# Reading a minibinder interface, one variant at a time

The target is an oxidized purine nucleoside triphosphate hydrolase from the Patescibacteria group.

Target sequence: MFREGDKLLLGLKKQGFGEGRWNGFGGKLDAGETIEECAQRETREEIGVEIEAMEKFALMQFEFYGKPDVIEVHAFDVKKYSGEPKEIEKLIPQWFDIKDVPFRDMWPDDPFWYPLYLAGKKFKGQFSFDENGNEVRKVNLEIVGNV

Its site combines a helical surface around P111, F112, P115 and L116 with a strand running from R137 to I143. Nearby loops carry F103, R104, K121 and E135.

Starting binder: LKEVPGAKYKIEKYVYDDNGDVIEYYIIISKPGDVSKDEKINMQLNAIYIWLYLADIYEPKGYDLSEDIYVDDIIEGGEPKYVLTINVKIKRRH

This 94-residue binder lays its helix across the site and pairs its third strand with the target's strand. Below, every residue numbered above 100 belongs to the target, and all others to the binder. Each variant is made from and compared with the working design, the best so far. All structures and effects are computed, and none has been confirmed by experiment.

## Variant 1

What happens when I41→Y and Q44→I in the helix accompany S66→P and Y70→E in the third strand?

Prediction: The modelled interface deteriorates, so the starting binder stays. Y41 adds contact with P108, and I44 with P111, but positions 66 and 70 lose their packing on E142 and K138. Elsewhere, I48 leaves L116 and the D73–R137 salt bridge breaks. Proline may disturb the strand, though no replacement can be blamed individually.

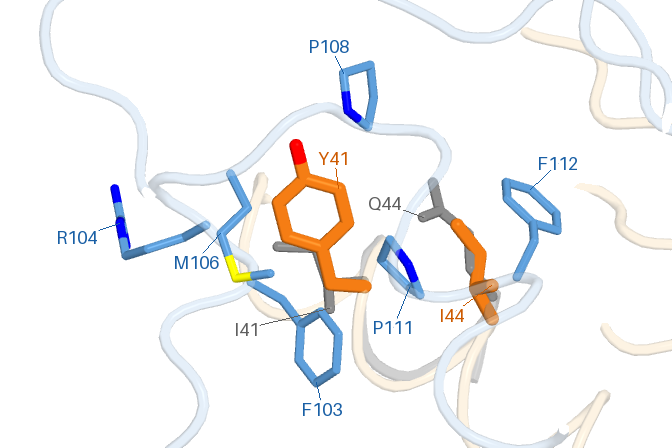
I41→Y and Q44→I near target F103, R104, P108, P111 and F112, with old side chains gray, new ones orange and target residues blue. Each close-up shows one of several predicted models, with close polar atoms joined by dashes; a bond that most other predictions lack is treated as absent in the text.

## Variant 2

What does E67→I do in the third strand?

Prediction: It is expected to help, and I67 enters the working design. Glutamate offered only a backbone hydrogen bond to L141. Isoleucine keeps that bond and also packs against the leucine. The gain plausibly comes from a compact, strand-favoring hydrophobic side chain meeting a nonpolar partner.

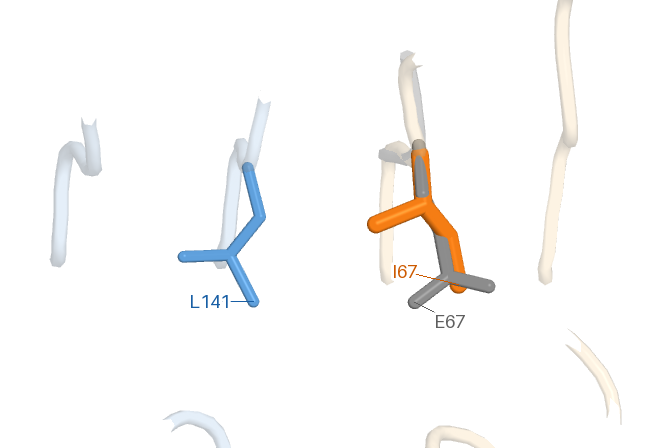
E67→I beside target L141.

## Variant 3

How does I67→F fare at the same position?

Prediction: The effect is negative, and I67 stays. Phenylalanine still packs on L141 and keeps the backbone bond, but nearby L65 loses its backbone hydrogen bond to I143. The bulkier ring may disturb this end of the strand pairing.

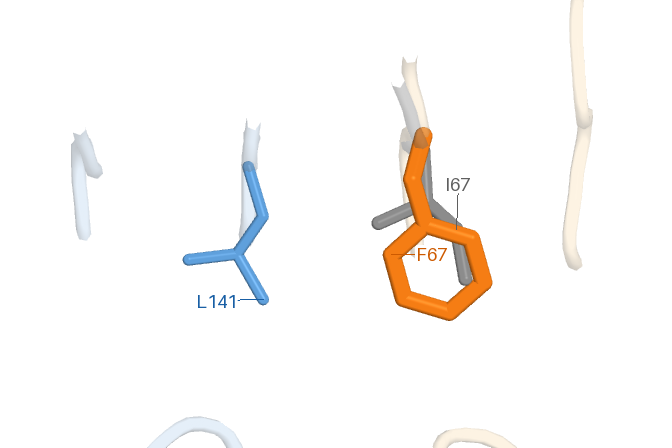
I67→F beside target L141.

## Variant 4

What follows from L45→A and A55→K in the helix, with Y70→F and D73→V in the strand?

Prediction: The set is expected to hurt and is dropped. Leucine covered F103, P111 and P115, whereas alanine only grazes P111. K55 packs on I143 but brings positive charge near K121. F70 still rests on K138, while V73 gives up the R137 salt bridge. Although I69 gains packing on V139, Y49 and L52 leave P115, and L52 also leaves K121. Lost helix packing is a plausible cause, but it is not tested separately.

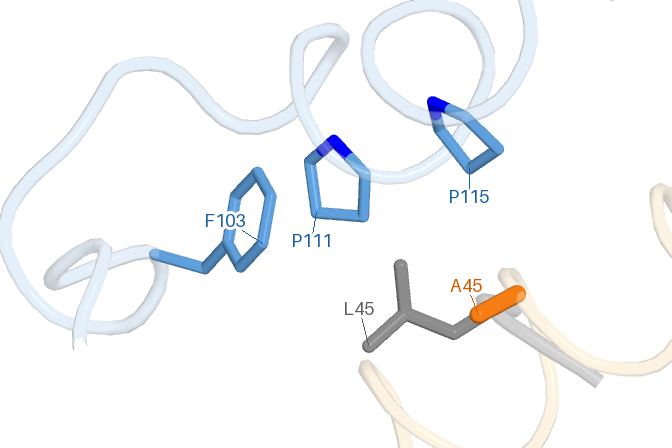
L45→A facing target F103, P111 and P115.

## Variant 5

Does K40→R in the helix make a difference?

Prediction: The modelled interface is about as good as before, and K40 stays. Lysine forms a salt bridge with E135, which arginine hardly reaches here. That bridge seems to contribute little.

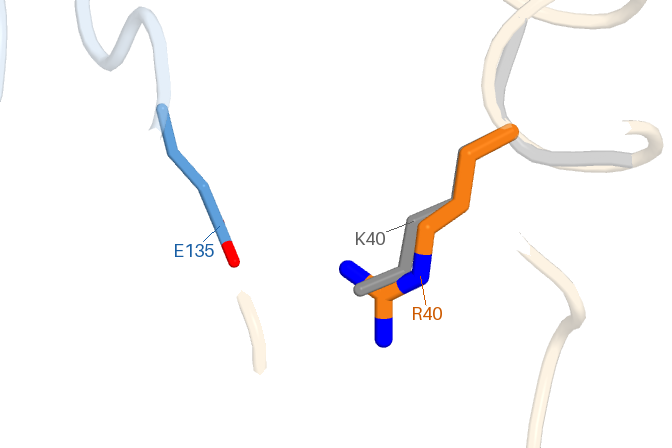
K40→R near target E135.

## Variant 6

What comes of V71→I in the third strand?

Prediction: The effect is neutral, so V71 remains. Isoleucine preserves the packing on V136 and R137 and the backbone bond to R137, and it also reaches F112. There appears to be room for the extra carbon, but no clear reward.

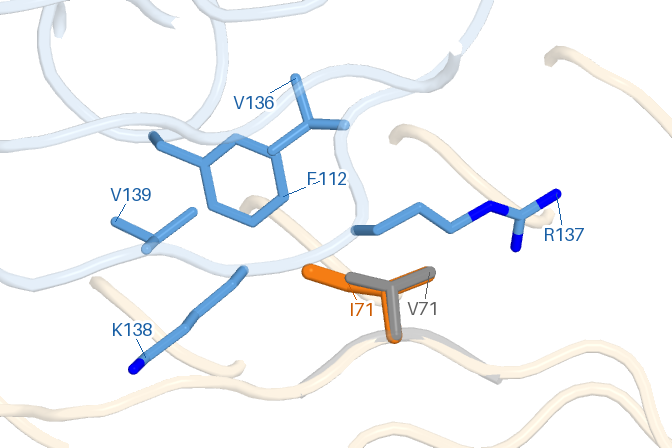
V71→I among target F112, V136, R137 and V139.

## Variant 7

Does D72→N, next along the strand, matter?

Prediction: It is expected neither to help nor to hurt, and is left out. Both side chains merely brush R137, which probably explains why removing the charge matters so little.

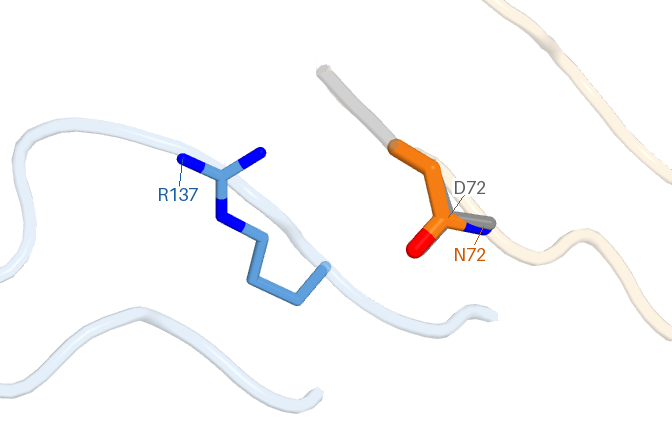
D72→N near target R137.

## Variant 8

How does the strand respond to D68→S?

Prediction: The modelled interface holds steady, and D68 stays. Serine hydrogen-bonds to N140 as aspartate does, and Y70 picks up a hydrogen bond to K138. A small polar group seems sufficient, with or without charge.

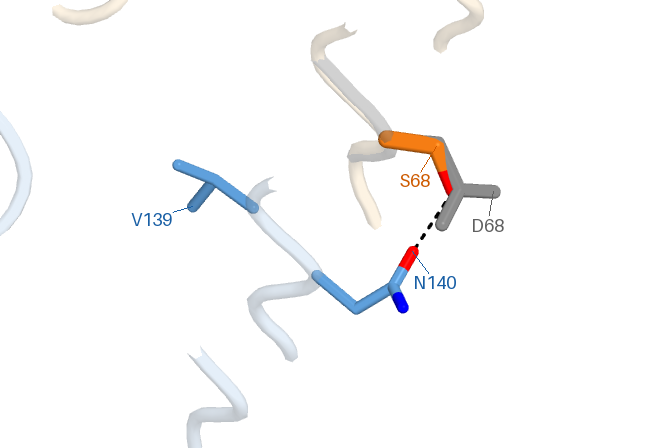
D68→S beside target V139 and N140.

## Variant 9

What do L45→S and E59→I in the helix do together with L65→E and I69→R in the strand?

Prediction: The effect is strongly negative, and the set is discarded. The binder can no longer be placed reliably, so its new contacts are unknown. Previously, L45 covered F103, P111 and P115, E59 paired with K121, and I69 packed on F112. L65 and I69 also made backbone bonds to I143 and V139. Putting polar groups against a hydrophobic surface is a likely cause, though the individual effects cannot be separated.

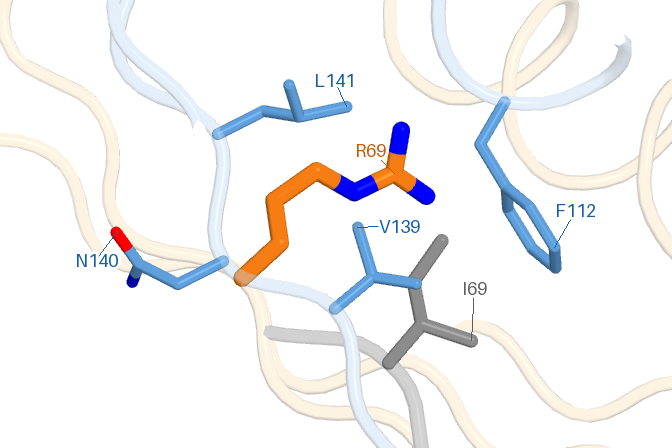
I69→R near target F112, V139 and L141, with the variant laid onto the earlier design's pose.

## Variant 10

What is the effect of Q44→L in the helix?

Prediction: Little changes overall, so Q44 remains. Leucine packs on F112 just as glutamine does, while the K40–E135 salt bridge disappears. A more hydrophobic side chain brings no evident advantage here.

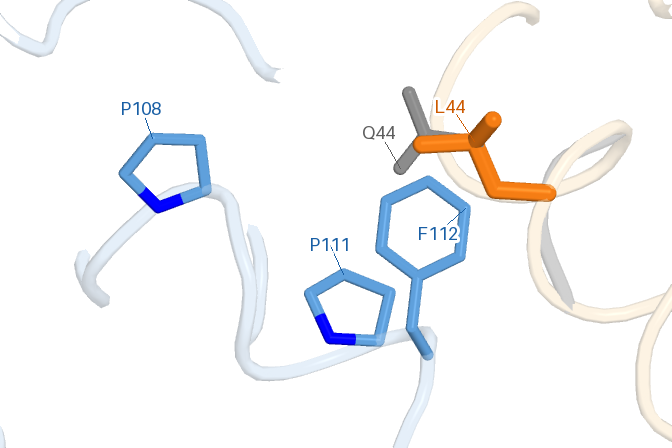
Q44→L near target P108, P111 and F112.

## Variant 11

What happens with K8→E in the first strand, K40→R and Y49→L in the helix, and K91→R in the fourth strand?

Prediction: The combined effect is neutral, and none is kept. Positions 8 and 91 make no lasting target contact before or after. This time R40 does bridge to E135, while L49 loses the tyrosine's packing on P115. That contact may be dispensable, unless another replacement compensates.

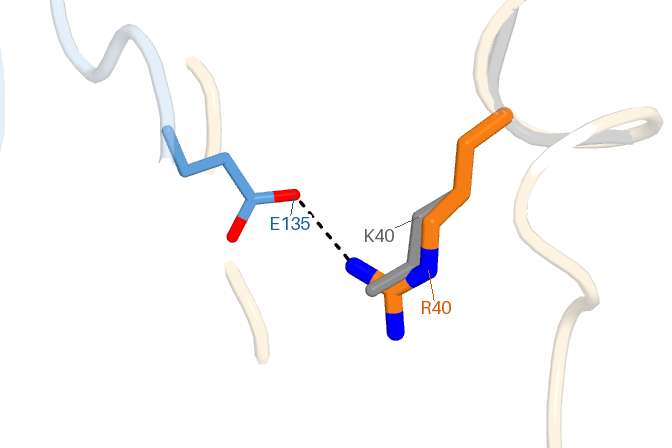
K40→R beside target E135.

## Variant 12

How does an aromatic ring fare in the helix, with Q44→Y?

Prediction: The modelled interface neither improves nor deteriorates, and Q44 stays. Tyrosine keeps the F112 contact and extends to P111. Together with the leucine result, this suggests a tolerant position.

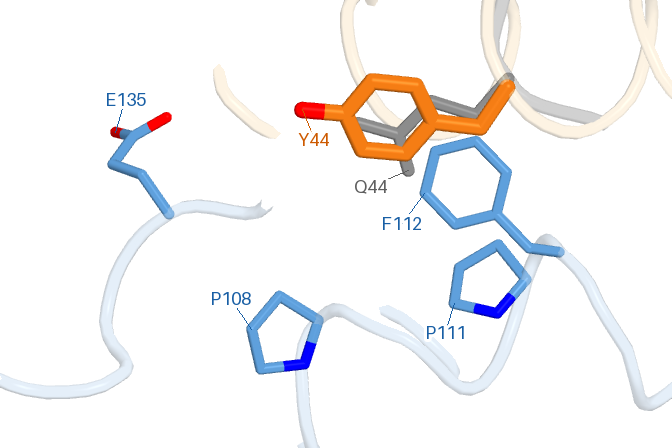
Q44→Y near target P108, P111, F112 and E135.

## Variant 13

What does K37→A do early in the helix?

Prediction: No real change is expected, and K37 remains. Lysine packs on R104 and hydrogen-bonds to its backbone, whereas alanine makes only glancing contact. These interactions appear to be nonessential.

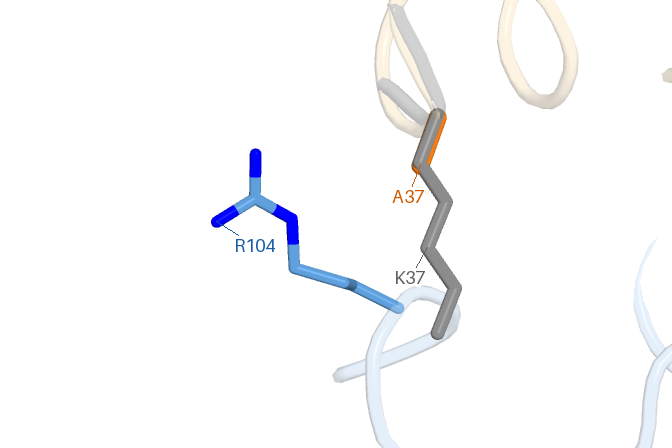
K37→A near target R104.

## Variant 14

What results from W51→F in the helix?

Prediction: The modelled interface improves, and F51 joins the working design. Tryptophan contacts L116, L141, E142 and I143. Phenylalanine keeps only L116 and I143, while neighboring L52 gains packing on A119. The smaller ring may let the helix settle more comfortably, so fit could matter more than reach.

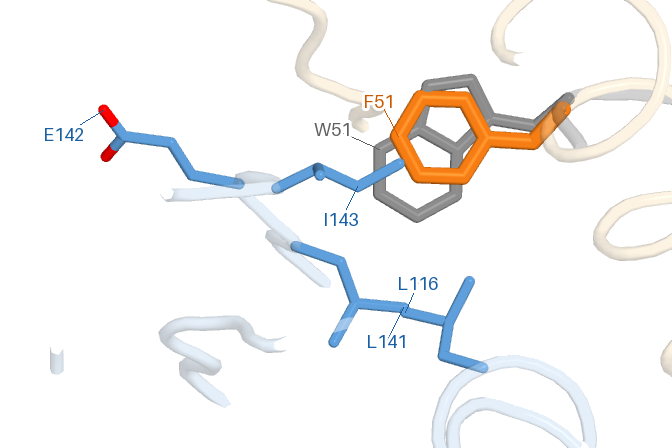
W51→F among target L116, L141, E142 and I143.

## Variant 15

Does K37→R change the picture in the helix?

Prediction: The effect is neutral, and lysine stays. Arginine reproduces both the packing on R104 and the hydrogen bond to its backbone. Since alanine fares similarly, this position seems to have little influence.

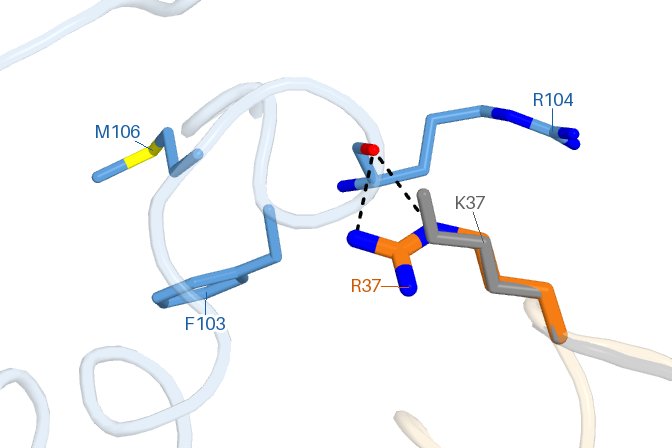
K37→R near target F103, R104 and M106.

## Variant 16

What comes of Y70→D in the third strand?

Prediction: The modelled interface stays about level, so Y70 remains. Packing against K138 gives way to a salt bridge with it. Lysine offers both a hydrocarbon stem and a charged tip, and either seems an adequate partner.

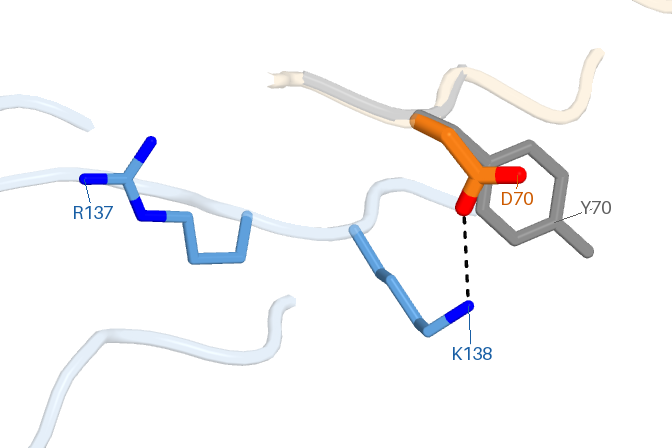
Y70→D beside target R137 and K138.

## Variant 17

What happens with K2→L in a loop, L45→M and Y53→M in the helix, and I86→V in the fourth strand?

Prediction: The set is expected to help, and all four are carried forward. M45 covers F103, P111 and P115 as leucine did. Positions 2, 53 and 86 have no stable target contact before or after, and the D56–K121 salt bridge is lost. The contacts do not explain the gain, and no single replacement can take the credit.

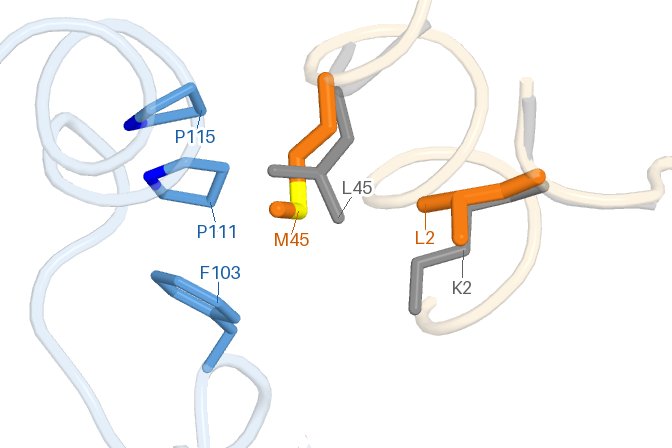
K2→L and L45→M, with target F103, P111 and P115.

## What the predictions favor

The best design is variant 17, which carries K2→L, L45→M, W51→F, Y53→M, E67→I and I86→V. Its interface is confidently modelled and is predicted to be far better than the starting one.

Final binder: LLEVPGAKYKIEKYVYDDNGDVIEYYIIISKPGDVSKDEKINMQMNAIYIFLMLADIYEPKGYDLSIDIYVDDIIEGGEPKYVLTVNVKIKRRH

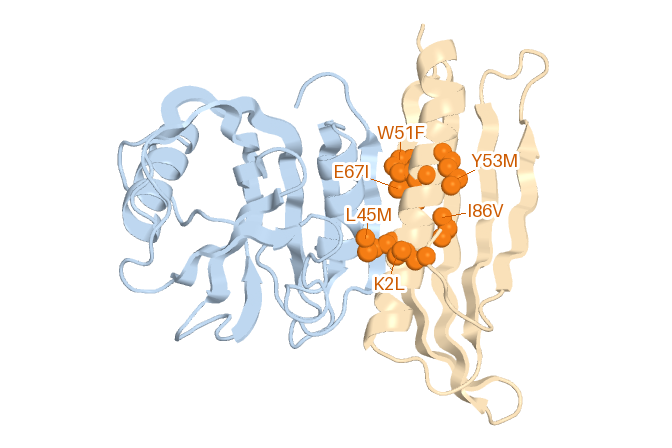
The final complex, with the target pale blue, the binder pale orange and side chains that differ from the start as orange spheres.

The predictions favor a hydrophobic helix face beside a well-paired strand. In the helix, I41, M45, I48, F51 and L52 cover the target's nonpolar surface from F103 to A119. Position 45 suits methionine or leucine, and position 51 prefers phenylalanine to tryptophan. In the strand, binder positions 65, 67, 69 and 71 make backbone bonds to I143, L141, V139 and R137. Compact, branched hydrophobic side chains suit this stretch, most clearly isoleucine at 67.

Around that core, D38, E59 and D73 pair with R104, K121 and R137, though their individual value is untested. Positions 37, 40, 44, 68, 70 and 72 each accept an alternative with little predicted change.

Avoid phenylalanine at 67 and, more generally, changes that loosen the strand pairing. Also be wary of small or polar residues at 45, arginine at 69, proline at 66 and positive charge near K121, although each appears only in combination with other replacements.